Substitutions in a nanobody designed against an Oligella sigma factor

The target was an RNA polymerase sigma factor of the sigma-70 family from Oligella, possibly a single domain of it.

Target sequence: MRNTYLDLRLSQWAEYHSKGYLPSIAERVFFGGDNELSRLEREAHRLTKVKRTAAAIESLNDEYKAIIYGRYLAKMTLKRIGEEIGLSSTTVSRRLSEAGYQIQTFFDTH

Starting nanobody, numbered sequentially along the chain: EVQLVESGGGVVQPGGSLRLSCVASRIIFSKNTMAWYRQTPGNQRDWLATINSRGIPFYADSVKGRFTVSRDNAKNTVYLQMNSLRPEDTALYYCRDFDNDYWGQGTLVTVSS

Co-folded model of the target and the binder:
């Protein structure tokens, strides 16, 4: 994935689904530097972004979803993903880019 | 209303095996990615495995090689076969409809040394 912003969004989505909350939220609570309302507003914005990313992933076909799950949730190499779904690593790389374009389109239209 | 019901938890000795089941109701099970998580006291839930609608699994590194997820779409059921169990596998195990964010109540697995 060459799009740094999209990679960040997908990584945050994966962290949420792996741990049940974002690490940055936990750090802010621990340090206690912000007022309660401002902190809660920032946390709500982060969760909203994760939920939008989840909706975009749900809009993908099954193959694109599998590639996203393998890459970001399971943290597999493209070669390993290809072994699991029966595609070459080159094909997986192309399909990952195609999925990225569809996710970005979802963000732009929803 | 959608319900996920886990079963198959219990007490087992280290090195033993258990098979967990999760029966889903009132969802289109054959099209959903299903997942297993576990939680120990005082910790967040940890993702263990997913299995997509076509039966393709993905595993967290911590359970790869010991746990196997599978599904039977005719029975609206997903399974977690757990082998070579260790005391650190003691936890409450949850089934989740990953796409729609439904959770079960959990089933307790205790691996006693």
């Amino acid at each position: 994935m060459r799009n740094t912003y999209l990679d960040l969004r997908l990584s945050q989505w994966a962290e949420y689904h792996s741990k049940g909350y974002l690490p940055s939220i936990a750090e802010r609570v621990f340090f206690g530097g912000d007022n309660e309302l401002s902190r809660l507003e920032r946390e709500a914005h982060r969760l909203t972004k994760v939920k939008r990313t989840a909706a975009a992933i749900e809009s993908l076909n099954d193959e694109y979803k599998a590639i996203i799950y393998g890459r970001y949730l399971a943290k597999m190499t493209l070669k390993r993903i290809g072994e699991e779904i029966g595609l070459s690593s080159t094909t997986v790389s192309r399909r990952l880019s195609e999925a990225g374009y569809q996710i970005q389109t979802f963000f732009d239209t929803h | 209303e959608v319900q996920l019901v886990e079963s198959g938890g219990g007490v087992v000795q280290p090195g033993g095996s258990l098979r967990l089941s999760c029966v889903a109701s009132r969802i289109i099970f054959s099209k959903n990615t299903m997942a297993w998580y576990r939680q120990t006291p005082g910790n967040q839930r940890d993702w263990l495995a997913t299995i997509n609608s076509r039966g393709i699994p993905f595993y967290a590194d911590s359970v790869k090689g010991r746990f196997t997820v599978s599904r039977d779409n005719a029975k609206n059921t997903v399974y977690l076969q757990m082998n070579s169990l260790r005391p650190e596998d003691t936890a409450l195990y949850y089934c989740r409809d990953f796409d729609n964010d439904y959770w079960g109540q959990g089933t307790l697995v205790t691996v006693s040394s």

All structures and outcomes described here were computed, not measured.

The first design combined F98Y and D99Q in CDR3. F98 had packed against target W13, H17, Y69 and L73, while D99 had formed a salt bridge with target K65 and a hydrogen bond with Y69, close to the like-charged E58. The pair was predicted to be harmful. No reliable binding pose emerged, so neither the added hydroxyl nor the lost charge could be singled out.

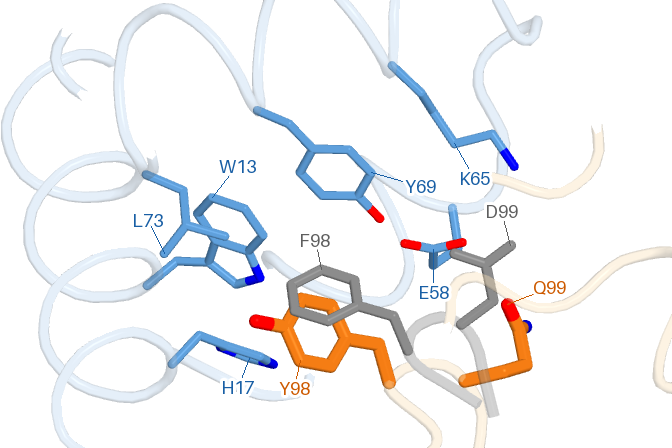
F98Y and D99Q near target W13, H17, E58, K65, Y69 and L73, with old side chains gray, new ones orange and target residues blue. Dashes in these pictures mark polar contacts in a single prediction; the text follows the consensus of the predictions, so the two can differ.

The next design carried I56F in CDR2, where isoleucine had rested on target I85, and N100D, at a CDR3 position without steady contact. It came out behind the starting nanobody in the prediction. The model could not place it confidently, leaving the cause unresolved.

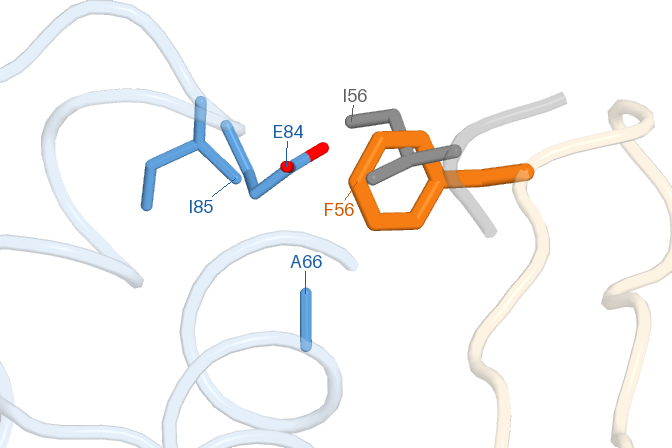
I56F beside target A66, E84 and I85.

F58Y, Y59A and F98L were then introduced together. In CDR2, F58 had covered target A66, Y69, G70, A74 and M76, and Y59 had grazed A74; F98 had lain against the patch around target H17 and Y69. This design was less likely to bind, by the model. Its pose was uncertain, and no individual substitution could be blamed.

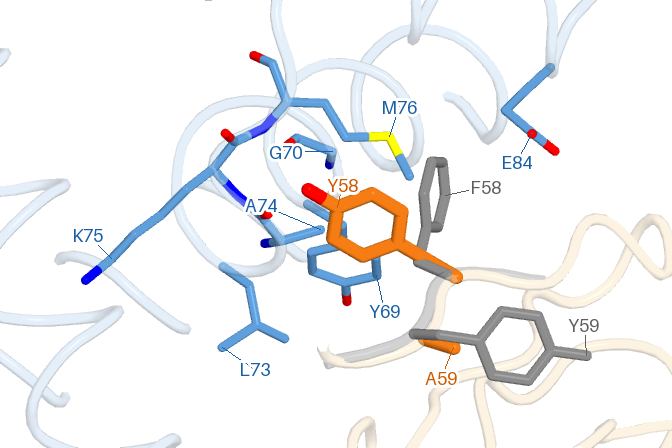
F58Y and Y59A, laid onto the earlier pose, near target Y69, G70, A74 and M76.

Another design paired F58Y, on the same largely nonpolar patch, with P57E, replacing a proline that had brushed target E84. The substitutions were predicted to diminish binding. No dependable pose was found, though both F58Y designs would have been disfavored if the patch accommodated a hydroxyl poorly.

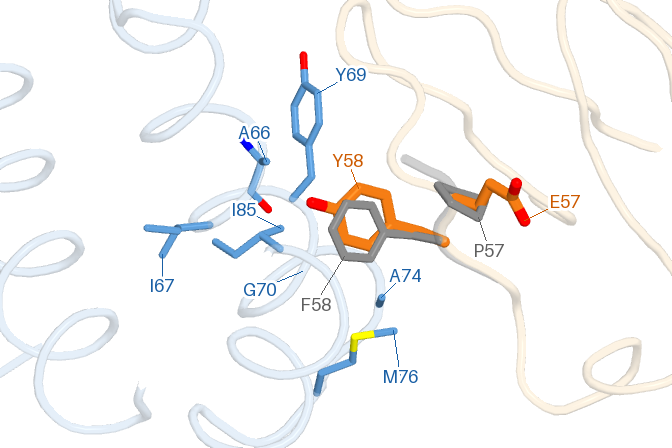
P57E and F58Y, laid onto the earlier pose, near target A66, Y69, G70 and M76.

F98L and D99Y removed the ring that met target H17 and Y69 and the carboxylate that paired with target K65. The result was expected to be a weaker binder. Again there was no settled pose to explain it, and the starting nanobody remained the incumbent.

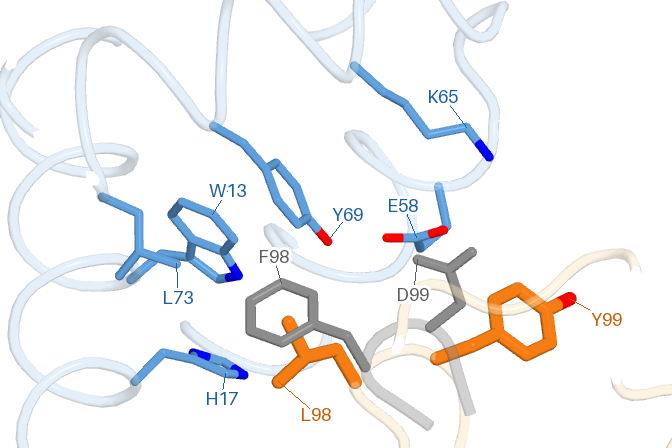
F98L and D99Y among target W13, H17, E58, K65, Y69 and L73.

N52T, F58V and F98M changed a CDR2 asparagine that had skimmed target A66, along with both phenylalanines flanking target Y69. This design came out far ahead in the prediction and became the incumbent. T52 hydrogen-bonded to target D62, V58 packed on A66 and Y69, and M98 on H17 and Y69. Binder T33 gained hydrogen bonds to target E58 and K65, and binder T50 met Y69, although the I56 contact with target I85 and the R96 hydrogen bond to target H17 were lost. Slimmer side chains may have let the nanobody seat differently, but the credit belonged to the set.

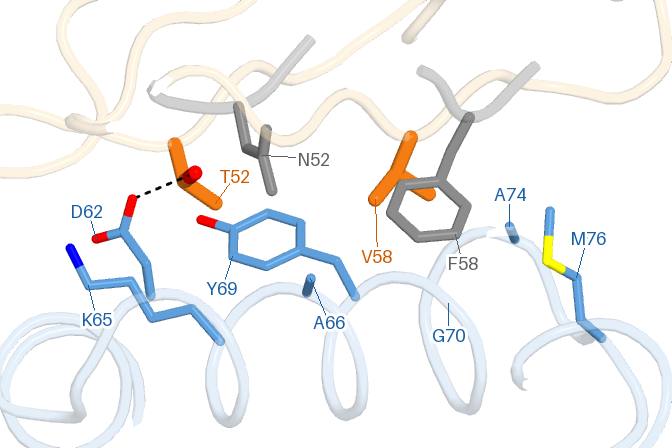
N52T and F58V near target D62, A66 and Y69.

V58L and Y59I followed, altering the valine on target A66 and Y69 and a tyrosine at the fringe of target A74 and M76. They were predicted to be harmful relative to the new incumbent. L58 reached target G70 and M76 but left A66. Binder I56 and D99 regained their original partners, while T33 lost its new hydrogen bonds, suggesting that the longer side chain nudged the nanobody back toward its starting arrangement.

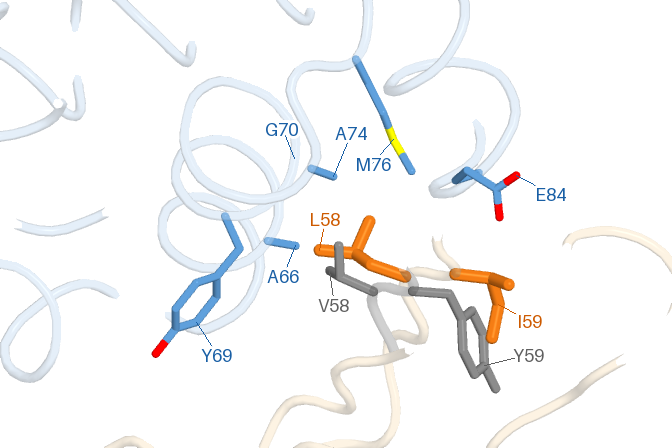
V58L and Y59I near target A66, Y69, G70, A74 and M76.

The next substitutions were R54K and D99R. R54 had packed on target D62 and bonded to it through the backbone, and D99 had sat against the like-charged target E58. They were predicted to boost binding and were carried forward. K54 kept the same contacts, R99 hydrogen-bonded to the backbone of target E58, and binder D101 gained a salt bridge with target K51. Relief of the acid–acid repulsion was a plausible reason, despite the proximity of R99 to target K65.

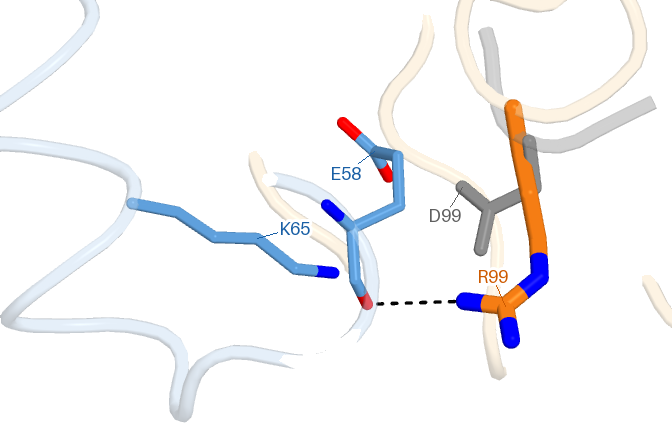
D99R beside target E58 and K65.

V58T and D101V altered the valine packed on target A66 and Y69 and the CDR3 aspartate paired with target K51. The design was expected to bind more weakly than the incumbent. T58 made only glancing contacts, and V101 touched K51 without offering a countercharge. A hydroxyl on a nonpolar surface and the missing salt bridge could each have contributed.

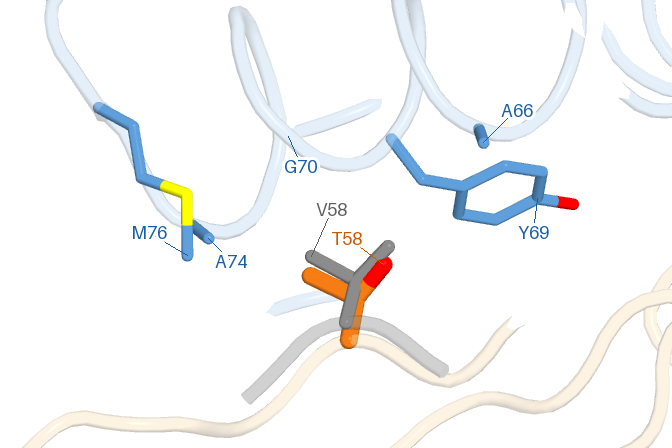
V58T near target A66, Y69, G70, A74 and M76.

T52S and S53Y changed neighboring CDR2 residues that had both hydrogen-bonded to target D62, with T52 also resting on A66. This design was more likely to bind, by the model, and replaced the incumbent. S52 retained its bond to D62, whereas Y53 held it through the backbone alone. Binder T33 added a backbone hydrogen bond to target E58, and R99 traded its bond to the E58 backbone for packing on target A55. A small shift in seating may have helped, but the contacts gave no clear explanation.

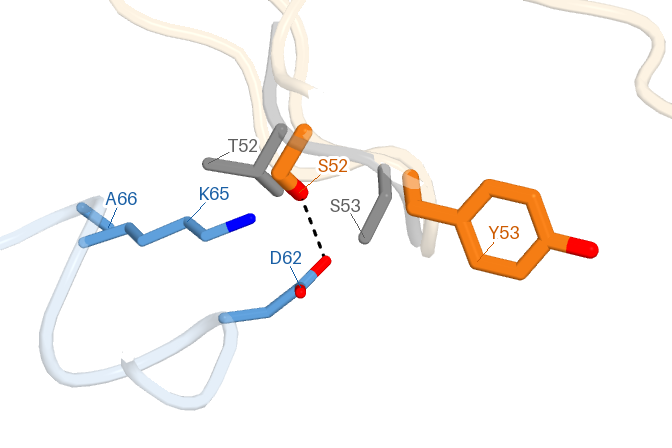
T52S and S53Y near target D62, K65 and A66.

N32K in CDR1 was combined with K54R and D101G. N32 had lightly touched target E58, K54 had engaged target D62, and D101 had held target Y16 by a hydrogen bond and K51 by a salt bridge. The combination was predicted to diminish binding greatly. K32 and R54 reproduced the old contacts, but G101 made no steady contact, making the lost carboxylate the likeliest cause.

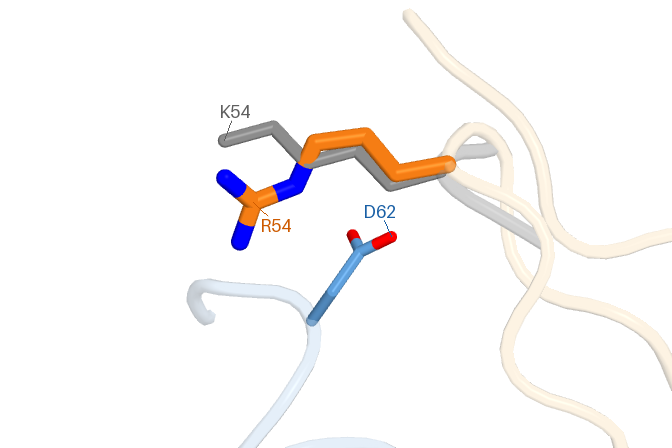
K54R beside target D62.

G55A, I56K and R96Y replaced a glycine at the edge of target D62, an isoleucine on target D62 and A66, and a CDR3 arginine on target H17. The design fell behind in the prediction. Y96 gained a hydrogen bond to H17, but K56 left A66, and binder S52 and Y53 both loosened their hold on D62. The disturbance of CDR2 apparently outweighed the new bond.

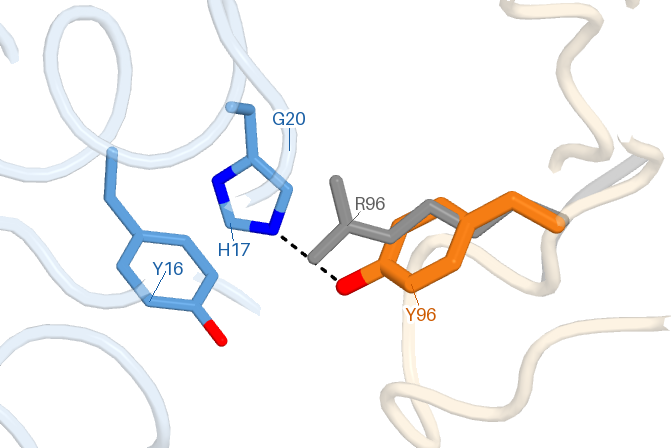
R96Y near target Y16, H17 and G20.

K31I changed a CDR1 lysine peripheral to target E58 and K65, and Y53S replaced the tyrosine whose backbone bonded to target D62. Together they were predicted to be harmful. I31 stayed peripheral, and S53 bonded to D62 through its side chain instead. These modest differences did not explain the outcome.

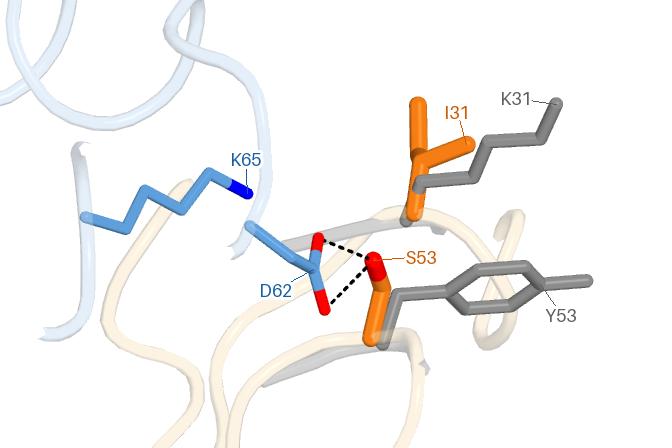
K31I and Y53S near target D62 and K65.

N32L and G55D, at positions grazing target E58 and D62 respectively, were tried with D101G, which removed the partner of target Y16 and K51. The design was expected to be a much weaker binder. G101 again lacked steady contact, and new hydrogen bonds from binder T33 and R99 did not compensate. The two large losses with D101G implicated that substitution, although it was never tested alone and D55 also put an acid near target D62.

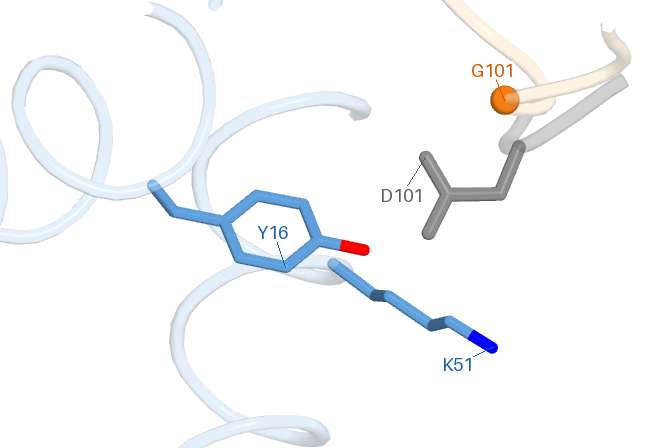
D101G near target Y16 and K51.

N32Y, I56K and R99L altered residues that had brushed target E58, rested on D62 and A66, and packed on A55 and E58, respectively. This design was less likely to bind, by the model. L99 extended its packing to target A54 but carried no charge to complement E58. As in the earlier I56K design, contact with A66 and the Y53 backbone bond to D62 disappeared, suggesting that lysine fitted poorly at 56.

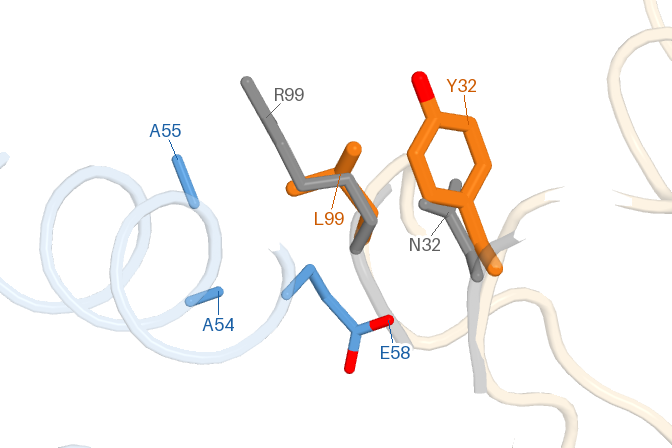
N32Y and R99L near target A54, A55 and E58.

K31H and S52K changed the lysine bordering target E58 and K65 and the serine bonded to target D62. They were predicted to be very harmful. No credible pose remained; lysine may have been too long for a site where serine and threonine had fitted.

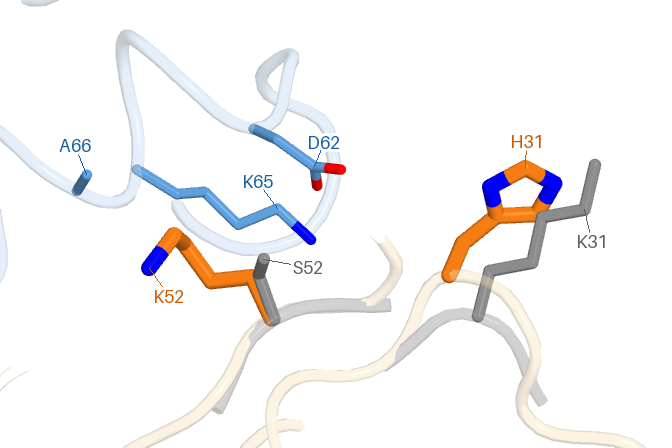
K31H and S52K near target D62, K65 and A66.

The best design overall was therefore the incumbent established by T52S and S53Y. It differed from the start by N52S, S53Y, R54K, F58V, F98M and D99R, had a confidently modelled interface, and was expected to be a far stronger binder.

Final sequence: EVQLVESGGGVVQPGGSLRLSCVASRIIFSKNTMAWYRQTPGNQRDWLATISYKGIPVYADSVKGRFTVSRDNAKNTVYLQMNSLRPEDTALYYCRDMRNDYWGQGTLVTVSS

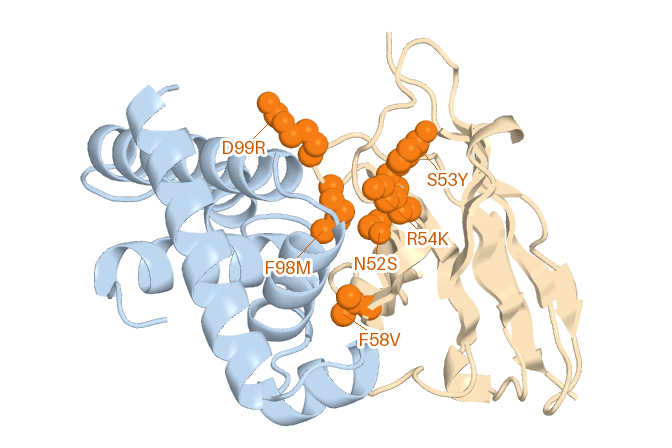
The final complex, with the target pale blue, the binder pale orange and side chains that differ from the start as orange spheres.

For this target, the predictions favored a small hydroxyl side chain at binder 52 and backbone hydrogen bonds from 53 and 54, all directed at target D62. They favored nonpolar residues of moderate size around target A66, Y69 and H17, namely I56, V58 and M98. Near target E58, they favored T33 as a hydrogen-bond partner and arginine at 99, while aspartate at 101 served target Y16 and K51. The unchanged framework completed the interface: binder Y37, Q44, R45, W47 and W103 lay along target H17 to G20, and binder D61 and K64 paired with target R80 and E84.

The predictions most strongly disfavored designs with glycine at 101 or lysine at 52, and also those with lysine at 56 or a larger or polar residue at 58. Because substitutions were always made in groups, each of these preferences remained an inference.